# Side-Chain Substitutions in a Minibinder Against a DUF542 Protein

The target was a DUF542 domain-containing protein from Planctomycetota.

Target sequence: MAMESPEADCDLDTSVPDWIIDHPETLCVFEEFGIDYSCGGKSLGYACDQQGIDKQLVLTALRQKIRTSTTAKRGKGDGDSPGQSH

Starting binder sequence: GSRREEKLEKLAELFEKLIDELEKVARREGSPEKRERAEAIVPIFKSSKNSGEFKRSPSSFKYVNKYMRRLISKIDASPKLKEKFKEFKKALNE

Every structure and binding outcome described here was computed, and none was measured.

## 1. E36L/A40I

The predicted effect of E36L/A40I on binding, judged against the starting design, was a reduction. Both positions lay on the binder's helix 2, near target P24. E36 had only grazed that proline, and leucine made no steady contact. I40 rested on P24 as alanine had, so the added hydrophobic bulk found no new partner. The starting design remained the running best.

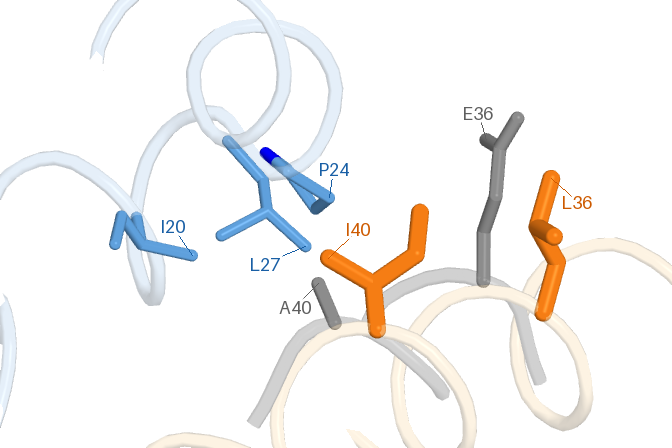
Binder substitutions A40I and E36L beside target I20, P24 and L27, with old side chains in gray, new ones in orange and target residues in blue. In every panel, a dashed line is a polar contact in that particular model; the description keeps to bonds found in a majority of the models.

## 2. P43A/R70K

Once P43A/R70K was adopted, the binder was predicted to hold the target more tightly. On binder helix 3, K70 preserved arginine's salt bridges to target D18 and D22, while its packing moved from D18 to I21. A43 brushed target L27 and Y37 as proline had, but alanine favors a helix and may have steadied helix 2. Neither substitution could be credited alone, and both entered the running best.

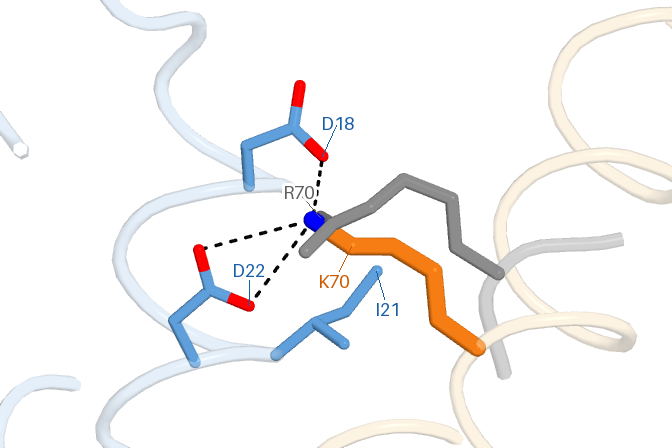
Binder substitution R70K with target D18, I21 and D22.

## 3. E36P/F45L

Next to the running best, the E36P/F45L variant bound about equally well in the prediction. Proline removed a negative charge near target E25 but barely reached P24. L45, on helix 2, gave up most of phenylalanine's contact with target C39, and binder F54 lost that contact too. Relief of repulsion may have offset the poorer packing, or both may have mattered little. The pair was not kept.

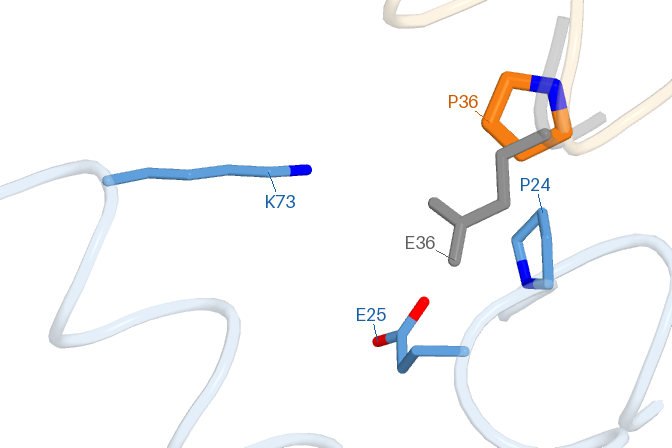
Binder substitution E36P with target P24, E25 and K73.

## 4. E36A

The E36A variant was expected to bind about as well as the running best. Alanine still lay against target P24 and brought no charge near E25. Neither glutamate's length nor its charge therefore seemed to count for much here, and the running best stood.

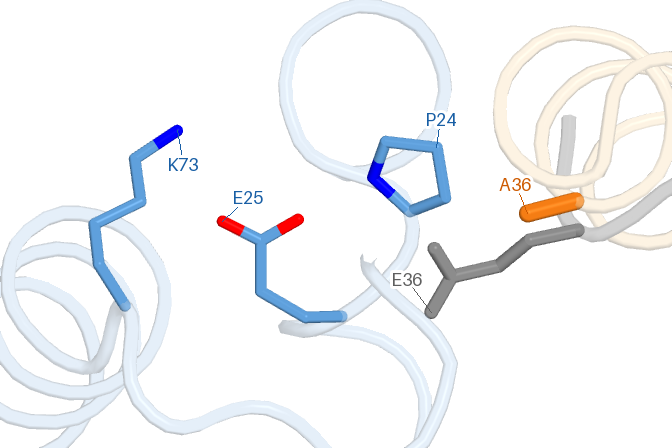
Binder substitution E36A with target P24, E25 and K73.

## 5. Y67L

Binding was modelled for Y67L, which hurt it. From binder helix 3, tyrosine had spanned target P17, I21 and C39 and hydrogen-bonded to S15. Leucine reached only P17. Binder Y63 picked up contacts with target S15, P17 and D18 but let go of G40, an exchange that apparently could not replace the missing ring. Y67 was retained.

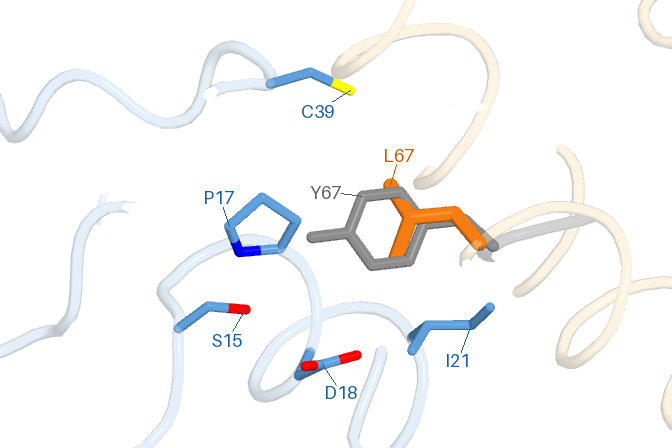
Binder substitution Y67L with target S15, P17, D18, I21 and C39.

## 6. S47A

The computed effect of S47A, judged against the running best, was neutral. Alanine on binder helix 2 lay against target Y37 and S38 just as serine had, suggesting that the hydroxyl contributed little. The substitution was not carried forward.

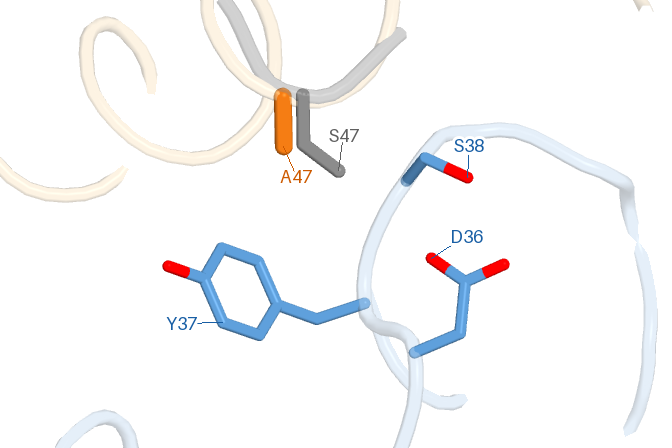
Binder substitution S47A with target D36, Y37 and S38.

## 7. E36V/S48L

With E36V/S48L in place, the binder was predicted to hold the target far more loosely. S48, on helix 2, had nestled against target C39 and hydrogen-bonded to its backbone. Leucine could not make that bond and merely grazed target S38, while V36 scarcely touched P24. Binder A40, I44 and F45 also lost packing on target P24, I20 and C39, respectively. Since position 36 had tolerated alanine, a bulky side chain at 48 was the likelier cause. Both were discarded.

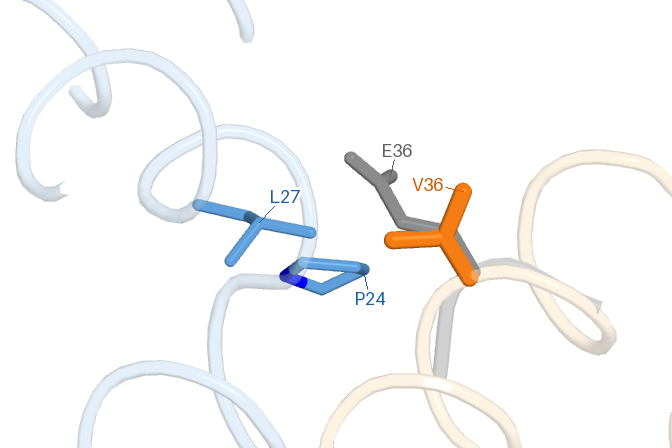
Binder substitution E36V with target P24 and L27, the old binder overlaid on the new pose.

## 8. Y67M

Next to the running best, the Y67M variant bound worse in the prediction. Methionine reached target P17 and I21 but lost C39 and the hydrogen bond to S15. Binder Y63 again took up S15 and P17. A flexible chain seemed unable to cover the surface spanned by the aromatic ring, and tyrosine stayed.

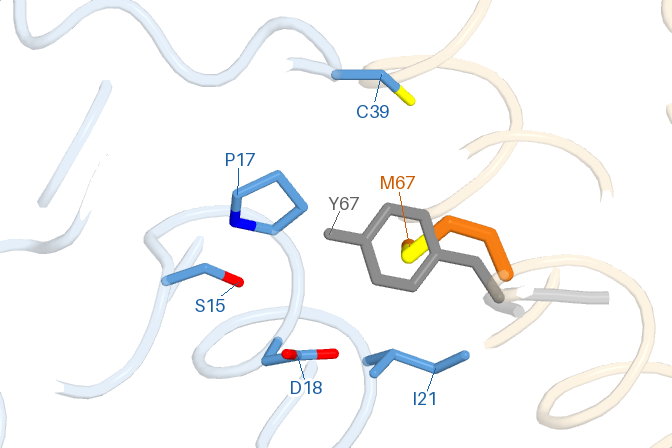
Binder substitution Y67M with target S15, P17, D18, I21 and C39.

## 9. E36Q/S47E

The E36Q/S47E variant was expected to bind better than the running best. Q36 kept the contact with target P24 without placing a charge beside E25. E47 still lay on target Y37 and S38, although it brought a like charge close to D36. Elsewhere, binder loop residue E53 settled on target C39, and Y67 lost its bond to S15. These mixed changes did not clearly explain the gain. Both substitutions joined the running best.

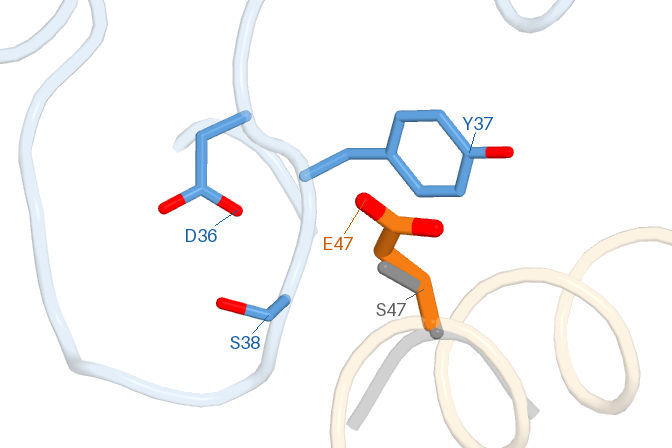
Binder substitution S47E with target D36, Y37 and S38.

## 10. A40E/E53D

Binding was modelled for A40E/E53D, which weakened it. A40 had lightly touched target I20, P24 and L27, whereas glutamate packed only on P24 and put a charge beside this nonpolar patch. The shorter D53 left target C39 for a salt bridge with K42. Binder S48 also lost its packing on C39, and K70 its bridge to target D22. Either substitution could have been responsible, and neither was kept.

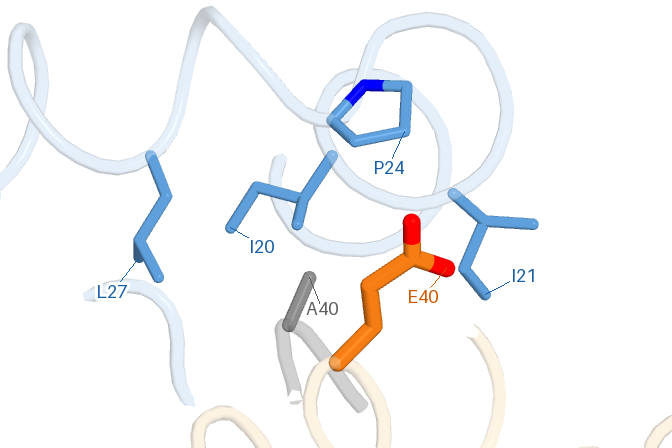
Binder substitution A40E with target I20, I21, P24 and L27.

## 11. A43V/F45L

The predicted effect of A43V/F45L, judged against the running best, was a large reduction. V43 added target Y37 to alanine's contact with L27, while L45 again barely reached C39. Binder E47 and S48 both lost their packing on target S38. F45L had been tolerated in trial 3, though in another background, so suspicion fell on the branched valine, which may have displaced helix 2. The running best was unchanged.

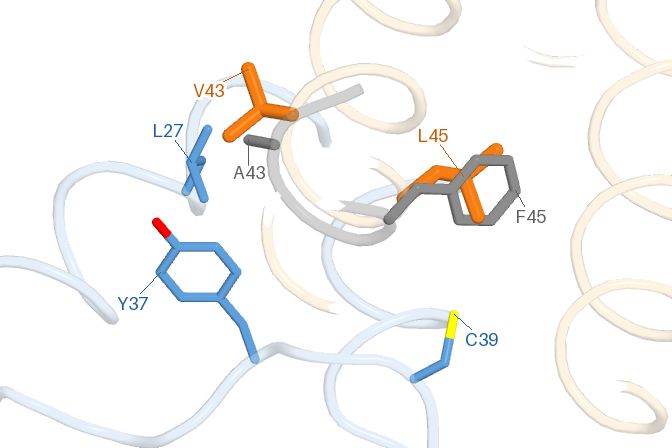
Binder substitutions A43V and F45L with target L27, Y37 and C39.

## 12. R37H/Y67K

Once R37H/Y67K was introduced, the modelled binder held the target much more loosely. On helix 2, H37 kept the contact with target P24 but lost arginine's hydrogen bond to the I21 backbone. K67 abandoned target P17 and C39 and formed a salt bridge with D18, while binder K66 and K70 lost theirs to that aspartate. The new lysine thus seemed to displace existing charge pairs at the cost of aromatic packing. The pair was dropped.

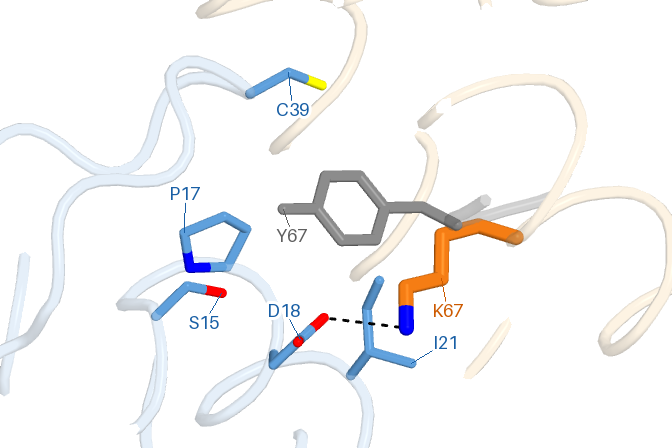
Binder substitution Y67K with target S15, P17, D18, I21 and C39.

## 13. Y67L

Next to the running best, which now carried Q36 and E47, the Y67L variant was predicted to bind worse. Leucine touched target P17 and I21 but missed C39. Tyrosine had no bond to target S15 in this background, so its advantage probably lay in the ring's reach, and it was retained.

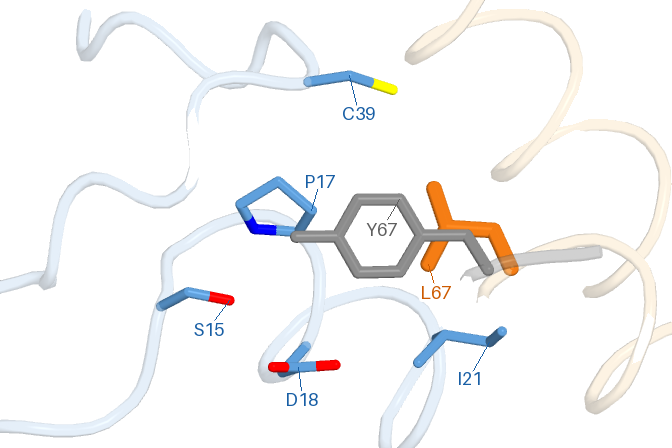
Binder substitution Y67L with target S15, P17, D18, I21 and C39.

## 14. E33L/E47H

The E33L/E47H variant was expected to bind about as well as the running best. H47 replaced the repulsion near target D36 with hydrogen bonds to D36 and S38. L33, however, gave up helix 2's salt bridge to target K73, and binder E53 moved from target C39 to S38. Gains and losses may have cancelled, and neither substitution was adopted.

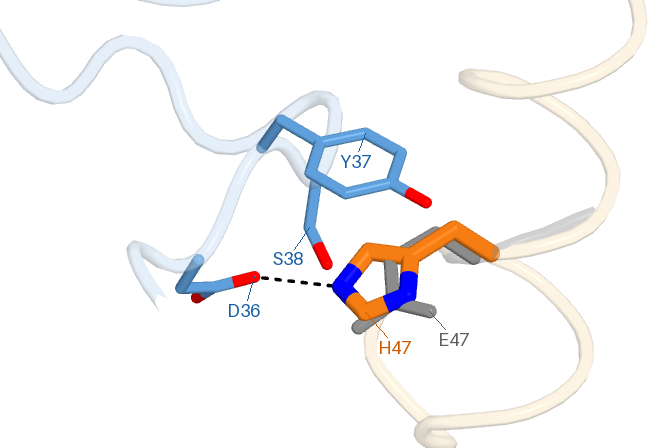
Binder substitution E47H with target D36, Y37 and S38.

## 15. R37K/K66E

Binding was modelled for R37K/K66E, which impaired it. K37 kept the positive charge but lost the hydrogen bond to the target I21 backbone and only skimmed I21, D22 and P24. On helix 3, E66 forfeited the salt bridge to target D18, and binder K70 lost its bridge to D22. Both changes plausibly loosened the hold on this acidic helix, so R37 and K66 stayed.

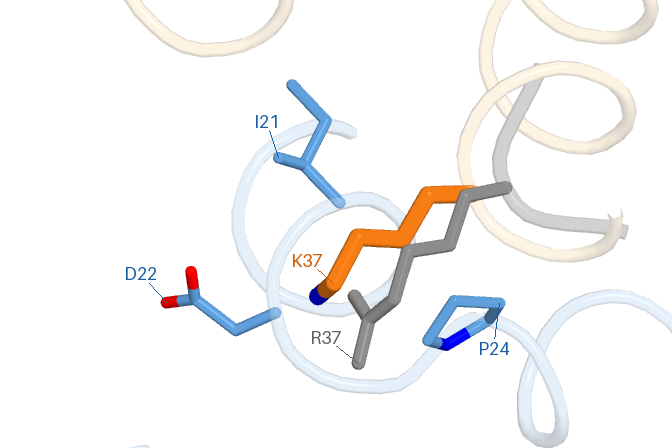
Binder substitution R37K with target I21, D22 and P24.

## 16. Q36I/Y63S

The computed effect of Q36I/Y63S, judged against the running best, was a large reduction. I36 rested on target P24 as glutamine had. On helix 3, Y63 had covered target C39, G40 and G41, whereas serine reached only C39 and bonded to its backbone. Glycines expose a flat backbone surface well suited to a ring, and losing that cover probably outweighed the new hydrogen bonds. The pair was discarded.

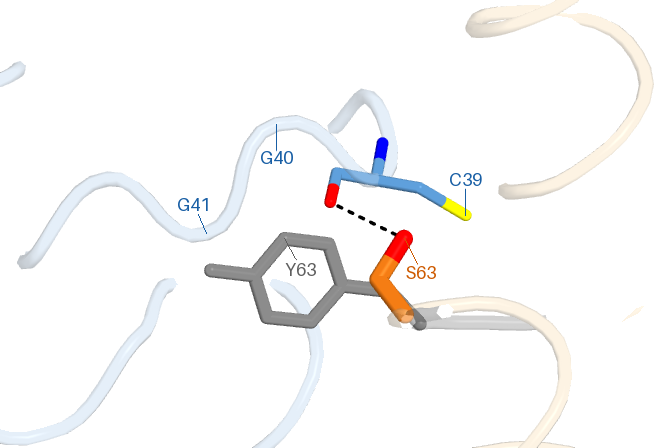
Binder substitution Y63S with target C39, G40 and G41.

## 17. A43L

With A43L in place, the binder was predicted to hold the target more loosely. Leucine packed on target L27 as alanine had, but binder E47 lost its contact with target S38, as it had in the valine variant. Extra bulk at 43 seemed to disturb the seating of helix 2, and alanine remained.

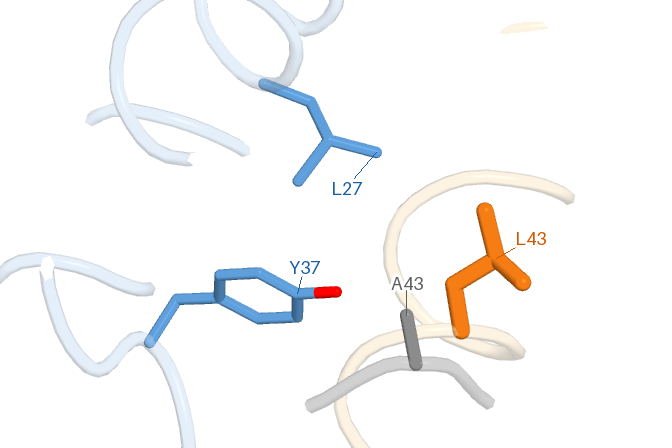
Binder substitution A43L with target L27 and Y37.

## 18. A40N

Next to the running best, the A40N variant bound better in the prediction. Where alanine had only brushed the target, asparagine packed against I20 and L27 and hydrogen-bonded to the P24 backbone. Binder E53 also gained target G40, and Y67 recovered its bond to S15. A compact, neutral amide apparently both filled the space and satisfied a backbone carbonyl, which neither isoleucine nor glutamate had done. N40 was kept.

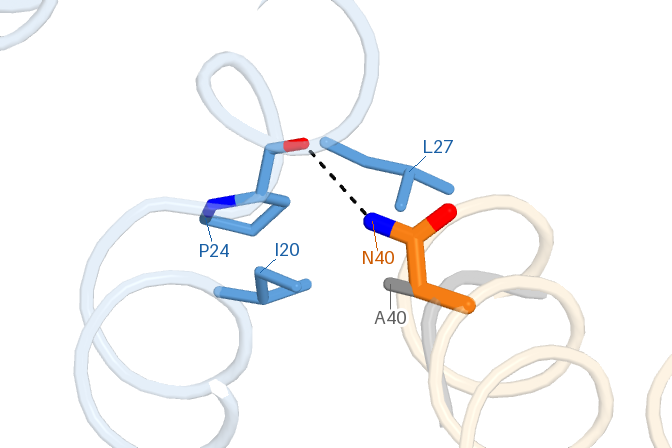
Binder substitution A40N with target I20, P24 and L27.

## The resulting design

The best design overall carried E36Q/A40N/P43A/S47E/R70K. It was predicted to bind far better than the starting design, with a confidently modelled interface.

Final binder sequence: GSRREEKLEKLAELFEKLIDELEKVARREGSPEKRQRAENIVAIFKESKNSGEFKRSPSSFKYVNKYMRKLISKIDASPKLKEKFKEFKKALNE

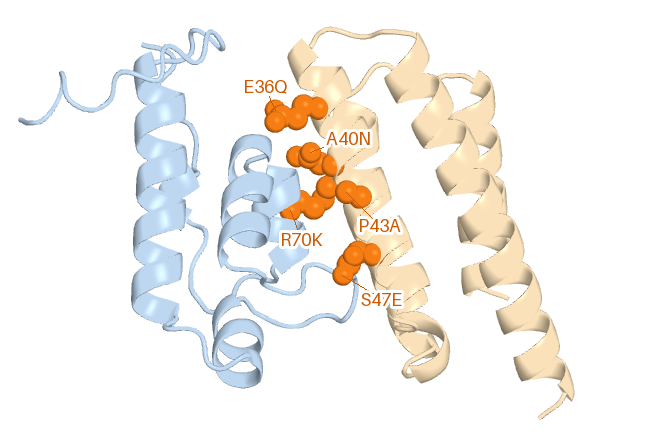
The final complex, with the target in pale blue, the binder in pale orange and side chains that differ from the start as orange spheres.

## What the target asks of a binder

The predictions favored aromatic cover from binder helix 3: Y67 spanning target P17, I21 and C39, and probably Y63 over the C39–G41 loop. Positive side chains at binder positions 66, 70 and 74 complemented target D18 and D22.

On helix 2, they favored asparagine at 40, alanine at 43 and, on the evidence of paired substitutions, R37 and S48 as donors to the target backbone. Binder I41 and I44 supplied nonpolar contact with target P17, I20 and I21, though neither was varied. Binder positions 36 and 47 appeared more tolerant.

The predictions argued against nonaromatic replacements for Y67, bulk at 43 and, less certainly, bulk at 48 or loss of the ring at 63. In these models, hydrophobic size alone brought no gain, and the clearest single improvement came from a modest side chain that combined close packing with a backbone hydrogen bond.